# Fitting an antibody Fv to a charged helical surface of protein adenylyltransferase

This site on protein adenylyltransferase mixed nonpolar helical side chains with lysines, arginines and glutamates. The chemical problem was to cover the greasy parts without leaving the neighboring charges buried and unpaired. All structures and binding outcomes here were computational estimates, and none was measured.

Target sequence: MVIKNKNLDSKTIIRKIEENKKSLQKWGVKKIGLFGSFLNGKPTKRSDIDVLIVLEKPGFDNYIELKLMLERMFKRKIDLVIEEDLRPELKYVRKEAKYARL

Starting Fv: VH: QVQLVQSGAEVKKPGASVKVSCKASGYSYTNYILHWVRQAPGQGLEWMGRIYPKYGKAKYAPRLQDRVTMTRDTSTSTVYMELSSLRSEDTAVYYCASLFFWDGYWGQGTTVTVSS VL: DVVMTQSPLSLPVTLGQPASISCKSSQSLEDYTVGIPYNWFQQRPGQSPRRLIYQFDDLDPGVPDRFSGSGSGTDFTLKISRVEAEDVGVYYCLQEGVVTALFGQGTRLEIK

Structure prediction before any mutation:
């Protein structure tokens, strides 16, 4: 059976994240939200998913494993951004992101 | 298109070190993870470790962690693998690879020969 | 330590016939949140490996649909429905994991 293109939207992305909240909490995620084209635009099948996170204890292993986990979950490249790494001119993203309920 | 281009072949004596380079072109250097994998003659693939070039962070295979170091140079989009205290069993082809979910790219390989 | 075991290690096949390669993990991956994906690589003689299958059963672009992947838990399978001359080479399974990436020993496919 050939798997066809899957249509992702912001509601589906948020719901899937919320279904996995135990795993996210295990990796130290305090907040996780969607921004960028999946929130504000018309994403394509190959558009990156822009995700903003706040980590309880930042660590590169947690960052890498979260990125890999999310990419496996959505079968799509994830642009995973840590809130503390946002440049000052981009901090408005914190207010505009659509956050999952953890 | 994404390409991983490695440095040329090396001949080393036991006890020496070797440093192999891997230059990434055709995509954002900071948004991928590079693995180093080696293959001894007639043998299978052995994972040596990975580096996340954005932060210069690496993880190493436990069998090699005392002898391997992985670094990067962001200005040239290049990562390096250095293996010290070389032995004859380190004779292999060394590959860098982007094994990231969407990036199944391999470098061309670098032959390292360790002989007295 | 987790060990990846492939079988068979040598696989002579008649042109046009099916082939099947098994890969088993020594440890269950059910403790991981999403599961660690298995990939399949082909290494033709004198070439670098290339990916055929990622994340259990997804074909890489340009890979013929005579290749398929399946499996769950600790058992994974690569199938070739009709072996062609260009399929000669060594096939590796890979667990791309949280701590390490682990390769199977390889399966050498030959035309007999």
């Amino acid at each position: 059976m050939v798997i066809k293109n899957k249509n992702l939207d912001s509601k589906t992305i948020i719901r899937k994240i919320e279904e996995n909240k135990k795993s996210l909490q295990k990796w130290g995620v305090k907040k996780i939200g969607l921004f960028g084209s999946f929130l504000n635009g018309k994403p394509t099948k190959r558009s990156d998913i822009d995700v903003l996170i706040v980590l309880e204890k930042p660590g590169f292993d947690n960052y890498i494993e979260l990125k890999l986990m999310l990419e496996r979950m959505f079968k799509r490249k994830i642009d995973l951004v840590i809130e503390e790494d946002l440049r000052p001119e981009l901090k408005y993203v914190r207010k505009e992101a659509k956050y999952a309920r953890l | 298109q994404v390409q991983l281009v490695q440095s040329g072949a090396e001949v080393k004596k036991p006890g020496a070190s070797v440093k192999v380079s891997c230059k990434a072109s055709g995509y954002s250097y900071t948004n991928y993870i590079l693995h180093w994998v080696r293959q001894a003659p007639g043998q299978g693939l052995e994972w040596m470790g990975r580096i996340y070039p954005k932060y210069g962070k690496a993880k190493y295979a436990p069998r090699l962690q005392d002898r391997v170091t992985m670094t990067r140079d962001t200005s040239t989009s290049t990562v390096y693998m250095e293996l010290s205290s070389l032995r004859s069993e380190d004779t292999a082809v060394y590959y860098c690879a982007s094994l990231f979910f969407w990036d199944g790219y391999w470098g061309q390989g670098t032959t390292v020969t360790v002989s007295s | 330590d987790v060990v990846m075991t492939q079988s068979p290690l040598s696989l002579p096949v008649t042109l046009g016939q099916p082939a099947s390669i098994s890969c088993k993990s020594s440890q269950s991956l059910e403790d991981y949140t999403v599961g660690i994906p298995y990939n399949w690589f082909q290494q033709r003689p004198g070439q670098s490996p290339r990916r055929l299958i990622y994340q259990f059963d997804d074909l890489d672009p340009g890979v013929p649909d005579r290749f398929s992947g399946s499996g769950s838990g600790t058992d994974f399978t690569l199938k070739i429905s009709r072996v062609e001359a260009e399929d000669v080479g060594v096939y590796y399974c890979l667990q791309e994991g949280v701590v390490t990436a682990l390769f199977g020993q390889g399966t050498r496919l030959e035309i007999k």

Numbering runs sequentially along each chain, not by an antibody scheme. Binder residues are marked heavy or light, and unmarked residues are the target's.

## Light D57T

Light D57, in CDR-L2, had no steady target contact. With threonine in place, the binder was predicted to match the starting design, which remained the current lead. Threonine found no partner either, suggesting that this charge mattered little.

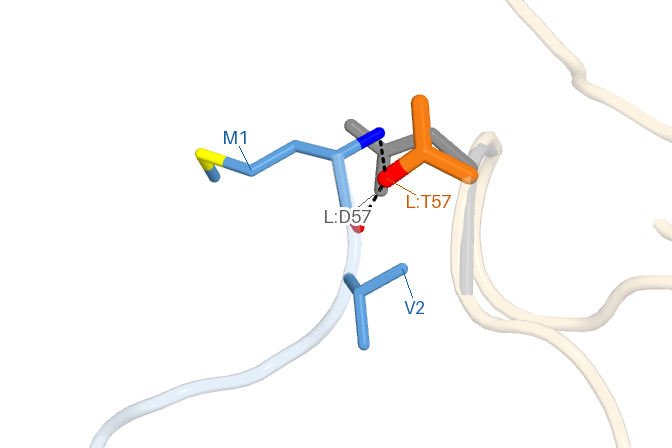
Light D57T near M1 and V2, with the old binder laid onto the new pose, the old side chain gray, the new one orange and target residues blue. Dashes in these pictures mark polar contacts in a single prediction; the text follows the consensus of the predictions, so the two can differ.

## Light P37S

Light P37, in CDR-L1, rested against R72. Relative to the current lead, the serine mutant was predicted to bind better, and it was carried forward. Serine kept that contact while the pose shifted and light E96 gained a backbone hydrogen bond to R72. Removing proline's constraint may have let the loop settle differently.

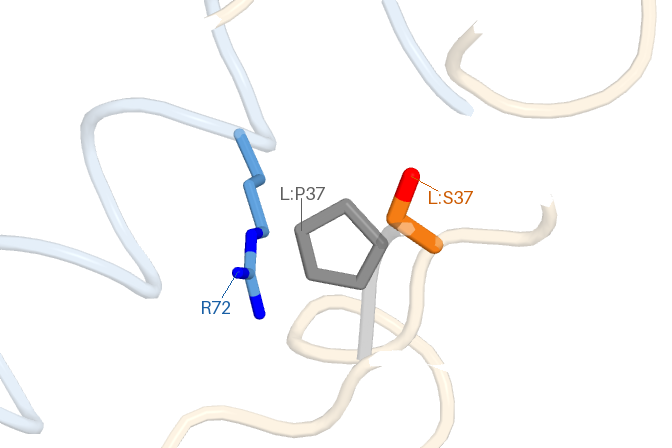
Light P37S beside R72.

## Light V34Y

Light V34, in CDR-L1, touched N20, M69 and M73. Predicted affinity stayed level, and the replacement was not kept. Tyrosine additionally reached R72, but light E96 stopped packing there, so gains and losses may have canceled.

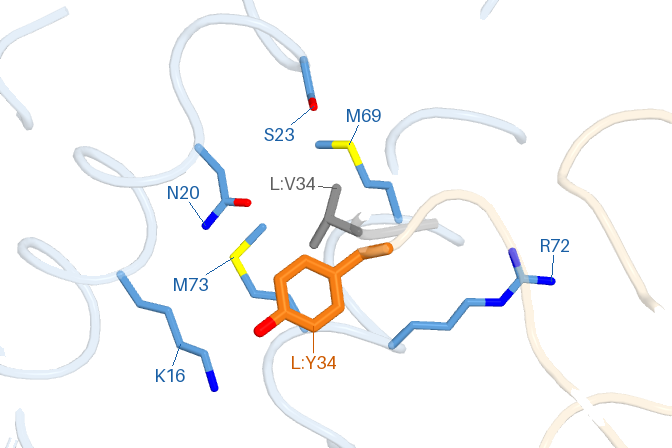
Light V34Y among K16, N20, M69, R72 and M73.

## Light V98L

Light V98, in CDR-L3, sat against W27, E65, L68 and M69. Benchmarked against the current lead, the leucine mutant ranked higher for predicted binding and took its place. Leucine touched the same residues, and its extra carbon probably filled this largely hydrophobic patch more snugly.

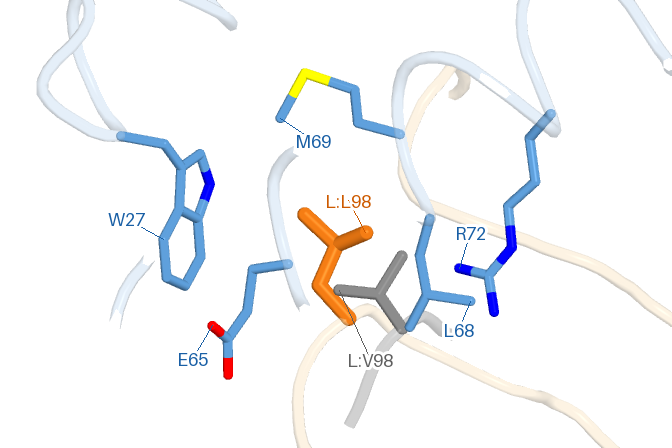
Light V98L with W27, E65, L68, M69 and R72.

## Heavy Y27N and heavy Y52L

Heavy Y27, in CDR-H1, had no stable contact, while heavy Y52, in CDR-H2, lay against Y63 and I64. The pair was computed to be unfavorable and was dropped. Asparagine made no contact, leucine held only I64, and heavy K54 came near the like-charged K77. Lost aromatic packing was a plausible cause, though neither replacement was tested alone.

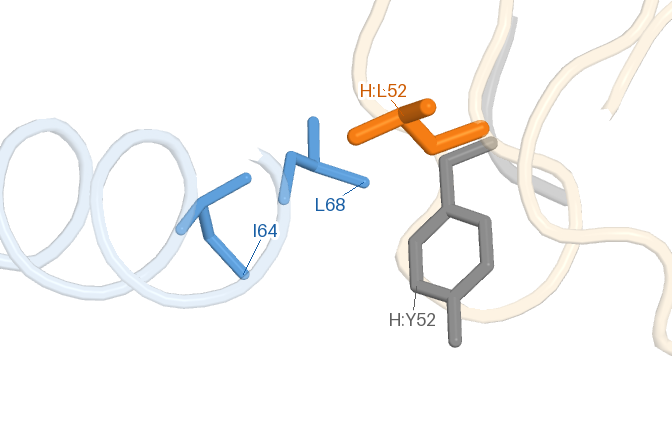
Heavy Y52L near I64 and L68, with the old binder laid onto the new pose.

## Light D31P

Light D31, in CDR-L1, formed a salt bridge with K26. With proline in place, the binder appeared in the model to equal the current lead, which stayed unchanged. Proline leaned against K26 instead. The ion pair may have been worth little, as is common where water competes.

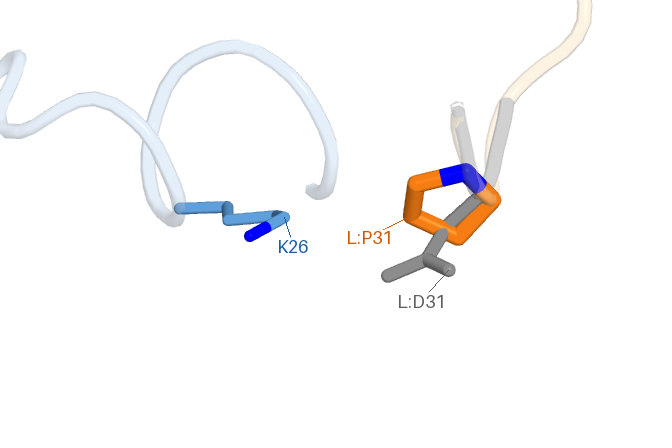
Light D31P beside K26.

## Light Y32A and light E96K

Light Y32, in CDR-L1, lay along K22, S23 and K26. Light E96, in CDR-L3, held R72 through packing, a salt bridge and a backbone hydrogen bond. Relative to the current lead, the mutant was expected to bind far worse, and it was discarded. No reliable bound arrangement emerged. Placing a positive charge beside R72 was a likely cause, but losing the ring could also have contributed.

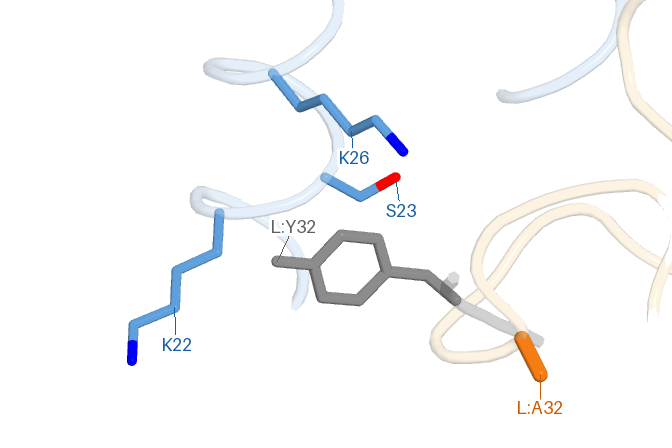
Light Y32A near K22, S23 and K26, with the mutant laid onto the earlier design's pose.

## Heavy F100D

Heavy F100, in CDR-H3, only grazed E71. Computed affinity came out flat, and the phenylalanine stayed. Aspartate made no lasting contact, so this position seemed to contribute little in this pose.

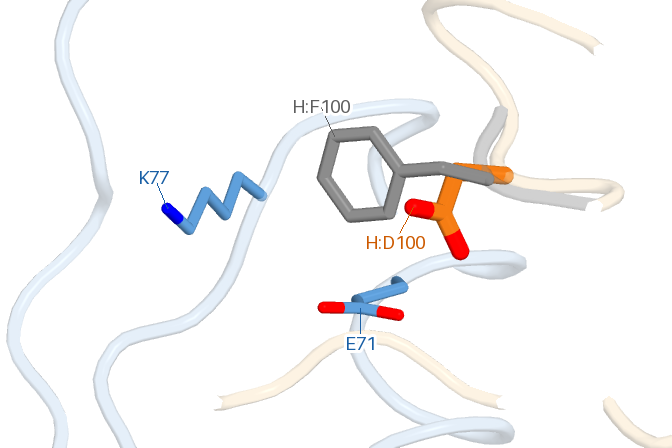
Heavy F100D near E71 and K77.

## Heavy D103F and light V34Y

Heavy D103, in CDR-H3, had no steady contact, and light V34 now touched M69 and M73. Against the current lead, the mutant ranked higher for predicted binding, and both replacements were kept. Light Y34 hydrogen-bonded to K16, made a backbone hydrogen bond to R72, and packed against both, as well as N20 and M73. Heavy F103 stayed clear of the target. Since light V34Y alone had been neutral earlier, the gain may have depended on an indirect effect of heavy F103 or on the intervening light V98L.

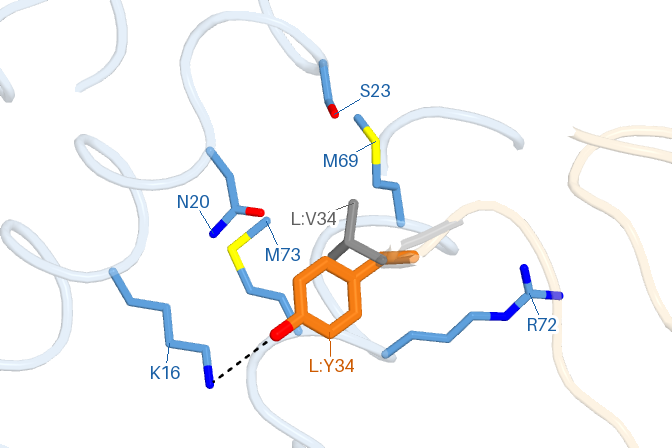
Light V34Y among K16, N20, M69, R72 and M73.

## Light Y34R

Light Y34 spanned K16, N20, R72 and M73. Arginine there was predicted to be unfavorable, so tyrosine stayed. The new side chain hydrogen-bonded to and packed against N20 alone. It probably covered M73 less well than tyrosine or valine, and brought positive charge near K16 and R72.

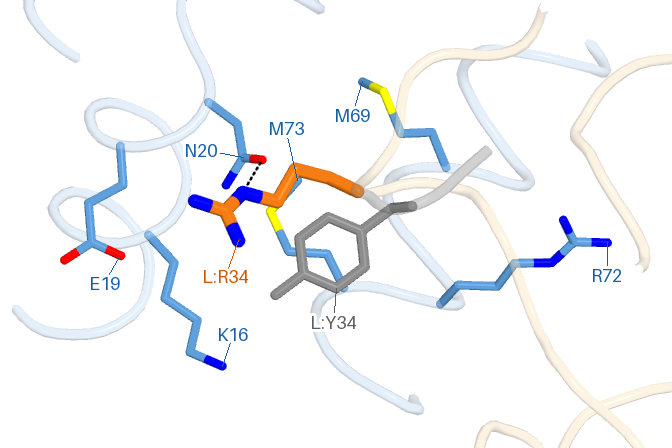
Light Y34R with K16, E19, N20, M69, R72 and M73.

## Heavy F101T and heavy W102F

In CDR-H3, heavy F101 touched E71, K75 and R76, and heavy W102 touched R46 and R76. With both replacements in place, the binder was modelled as underperforming the current lead and was set aside. Threonine reached only K75, while phenylalanine met K75 and R76. The smaller side chains may have covered these long charged residues less fully.

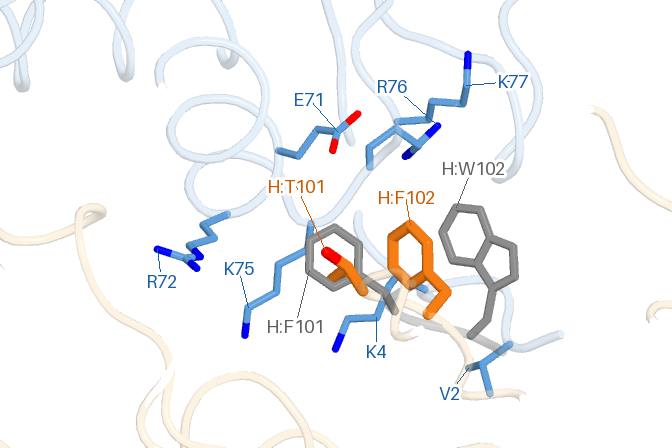
Heavy F101T and heavy W102F near E71, K75, R76 and K77.

## Heavy Y55F and light Y32N

Heavy Y55, in CDR-H2, rested on Y63. Light Y32 packed against S23, K26, W27 and M69 and hydrogen-bonded to W27. Relative to the current lead, the mutant was predicted to bind better, and both replacements were adopted. Phenylalanine preserved the Y63 contact, while asparagine traded broad packing for hydrogen bonds to N20 and S23. A compact amide may have suited that polar edge, although its share of the gain was not isolated.

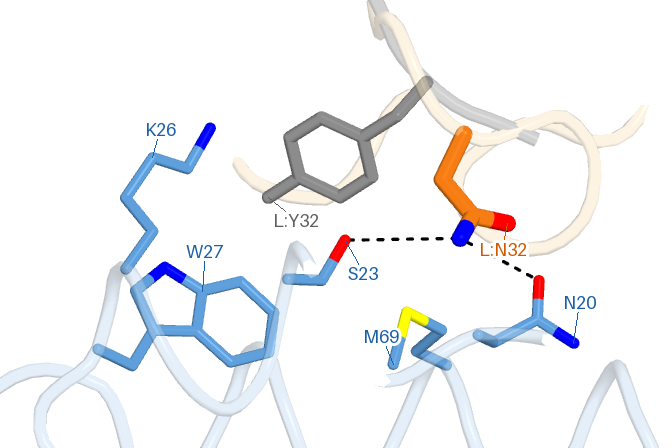
Light Y32N with N20, S23, K26, W27 and M69.

## Light Y38F

Light Y38, in CDR-L1, made no consistent target contact. Predicted affinity held steady, and the current lead was retained. Phenylalanine also stayed out of reach, so the hydroxyl seemed dispensable.

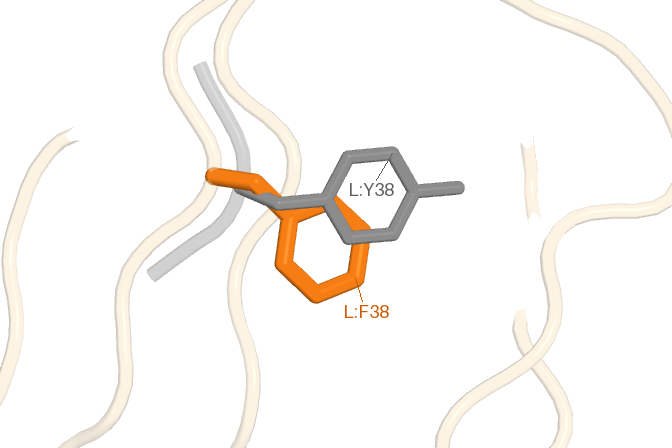
Light Y38F, with no target residue close enough to draw.

## Heavy F101I and light L98G

Heavy F101 lay against K75, and light L98 covered W27, E65, L68 and M69. Benchmarked against the current lead, the mutant ranked far lower for predicted binding and was dropped. Isoleucine touched E71 and K75, but glycine merely brushed E65, and light E96 and light G97 lost their polar links to R72. Emptying the hydrophobic patch was the likelier cause, though the replacements were not separated.

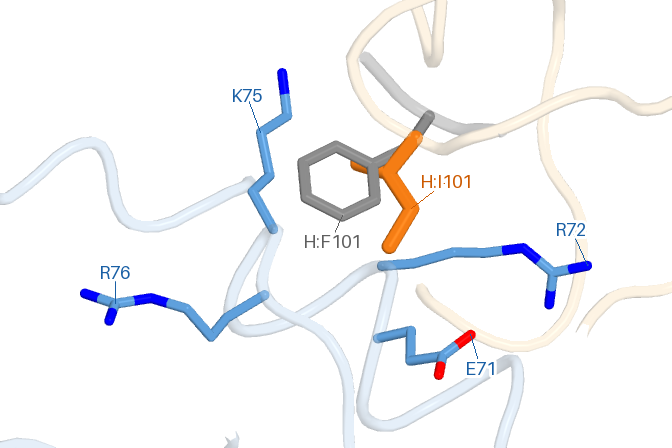
Heavy F101I near E71, R72, K75 and R76.

## Light D57R and light G97N

Light D57 still had no steady partner, while light G97, in CDR-L3, made a backbone hydrogen bond to R72. The combination was computed to be unfavorable and was not kept. Arginine made no stable contact and asparagine preserved the bond, so the contacts did not explain the decline.

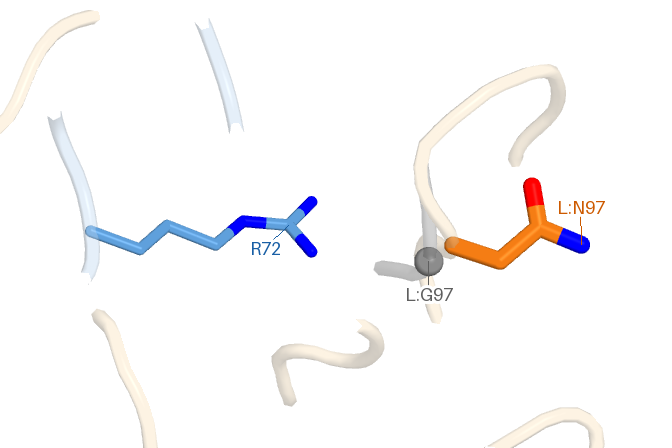
Light G97N beside R72.

## Heavy F101Y

Heavy F101 rested against K75. With tyrosine in place, the binder was expected to match the current lead, which was left unchanged. The ring kept the same contact, and the added hydroxyl apparently offered nothing further.

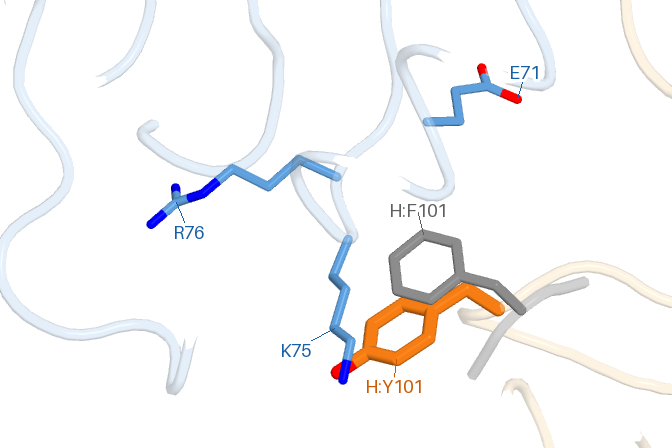
Heavy F101Y near E71, K75 and R76.

## Light Q55N and light L98F

Light Q55, in CDR-L2, packed against R72 and hydrogen-bonded to its backbone. Light L98 contacted W27, E65, L68 and M69. Relative to the current lead, the mutant was predicted to bind worse and was passed over. The shorter asparagine kept the hydrogen bond but lost the packing, and phenylalanine missed L68. Either loss might have outweighed a new salt bridge between light D57 and K75.

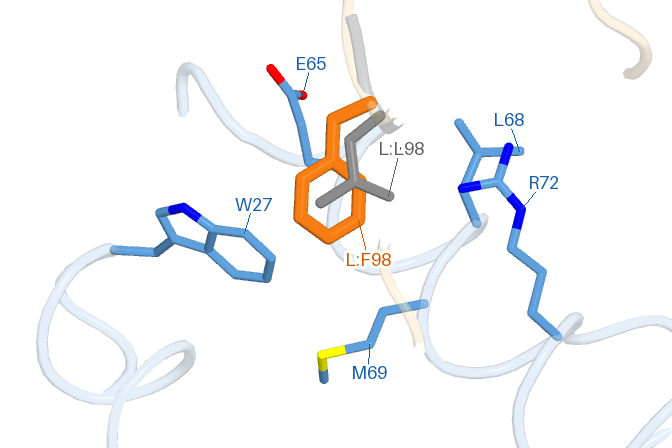
Light L98F with W27, E65, L68, M69 and R72.

## The final design and what this target wants

The best design carried heavy Y55F and D103F with light Y32N, V34Y, P37S and V98L. It was predicted to bind far better than the start, with moderate confidence in its modelled interface.

Final Fv: VH: QVQLVQSGAEVKKPGASVKVSCKASGYSYTNYILHWVRQAPGQGLEWMGRIYPKFGKAKYAPRLQDRVTMTRDTSTSTVYMELSSLRSEDTAVYYCASLFFWFGYWGQGTTVTVSS VL: DVVMTQSPLSLPVTLGQPASISCKSSQSLEDNTYGISYNWFQQRPGQSPRRLIYQFDDLDPGVPDRFSGSGSGTDFTLKISRVEAEDVGVYYCLQEGLVTALFGQGTRLEIK

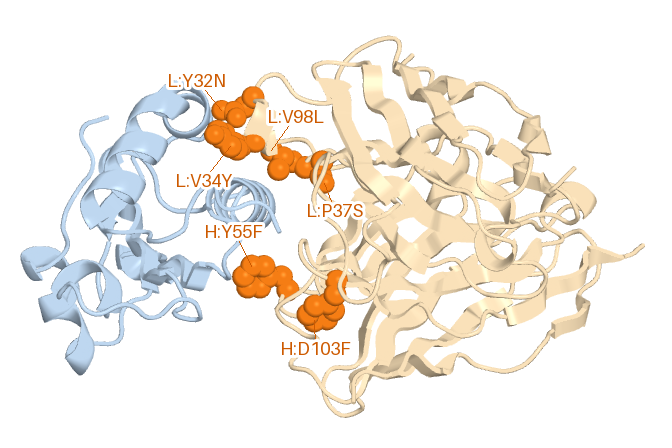
The final complex, with the target pale blue, the binder pale orange and side chains that differ from the start as orange spheres.

The predictions favored surrounding R72: an acid at light 96, glutamine at light 55, serine at light 37, and backbone hydrogen bonds from light G35 and G97. Beside this network, the W27, L68 and M69 patch preferred leucine at light 98 to valine. Glycine and phenylalanine there appeared only in weaker-ranked double mutants.

The favored design also placed asparagine at light 32 toward N20 and S23, and tyrosine at light 34 over N20 and M73, the latter helping only in combination. Aromatic rings at heavy 52 and 55 covered Y63, while K75 met the acid of light D58 and a ring at heavy 101, either phenylalanine or tyrosine.

The predictions argued against positive charge near R72 and against trimming the side chains at light 98 or heavy 52, 101 and 102, although most of that evidence came from paired replacements. Single replacements at positions with little or no target contact left predicted binding about the same.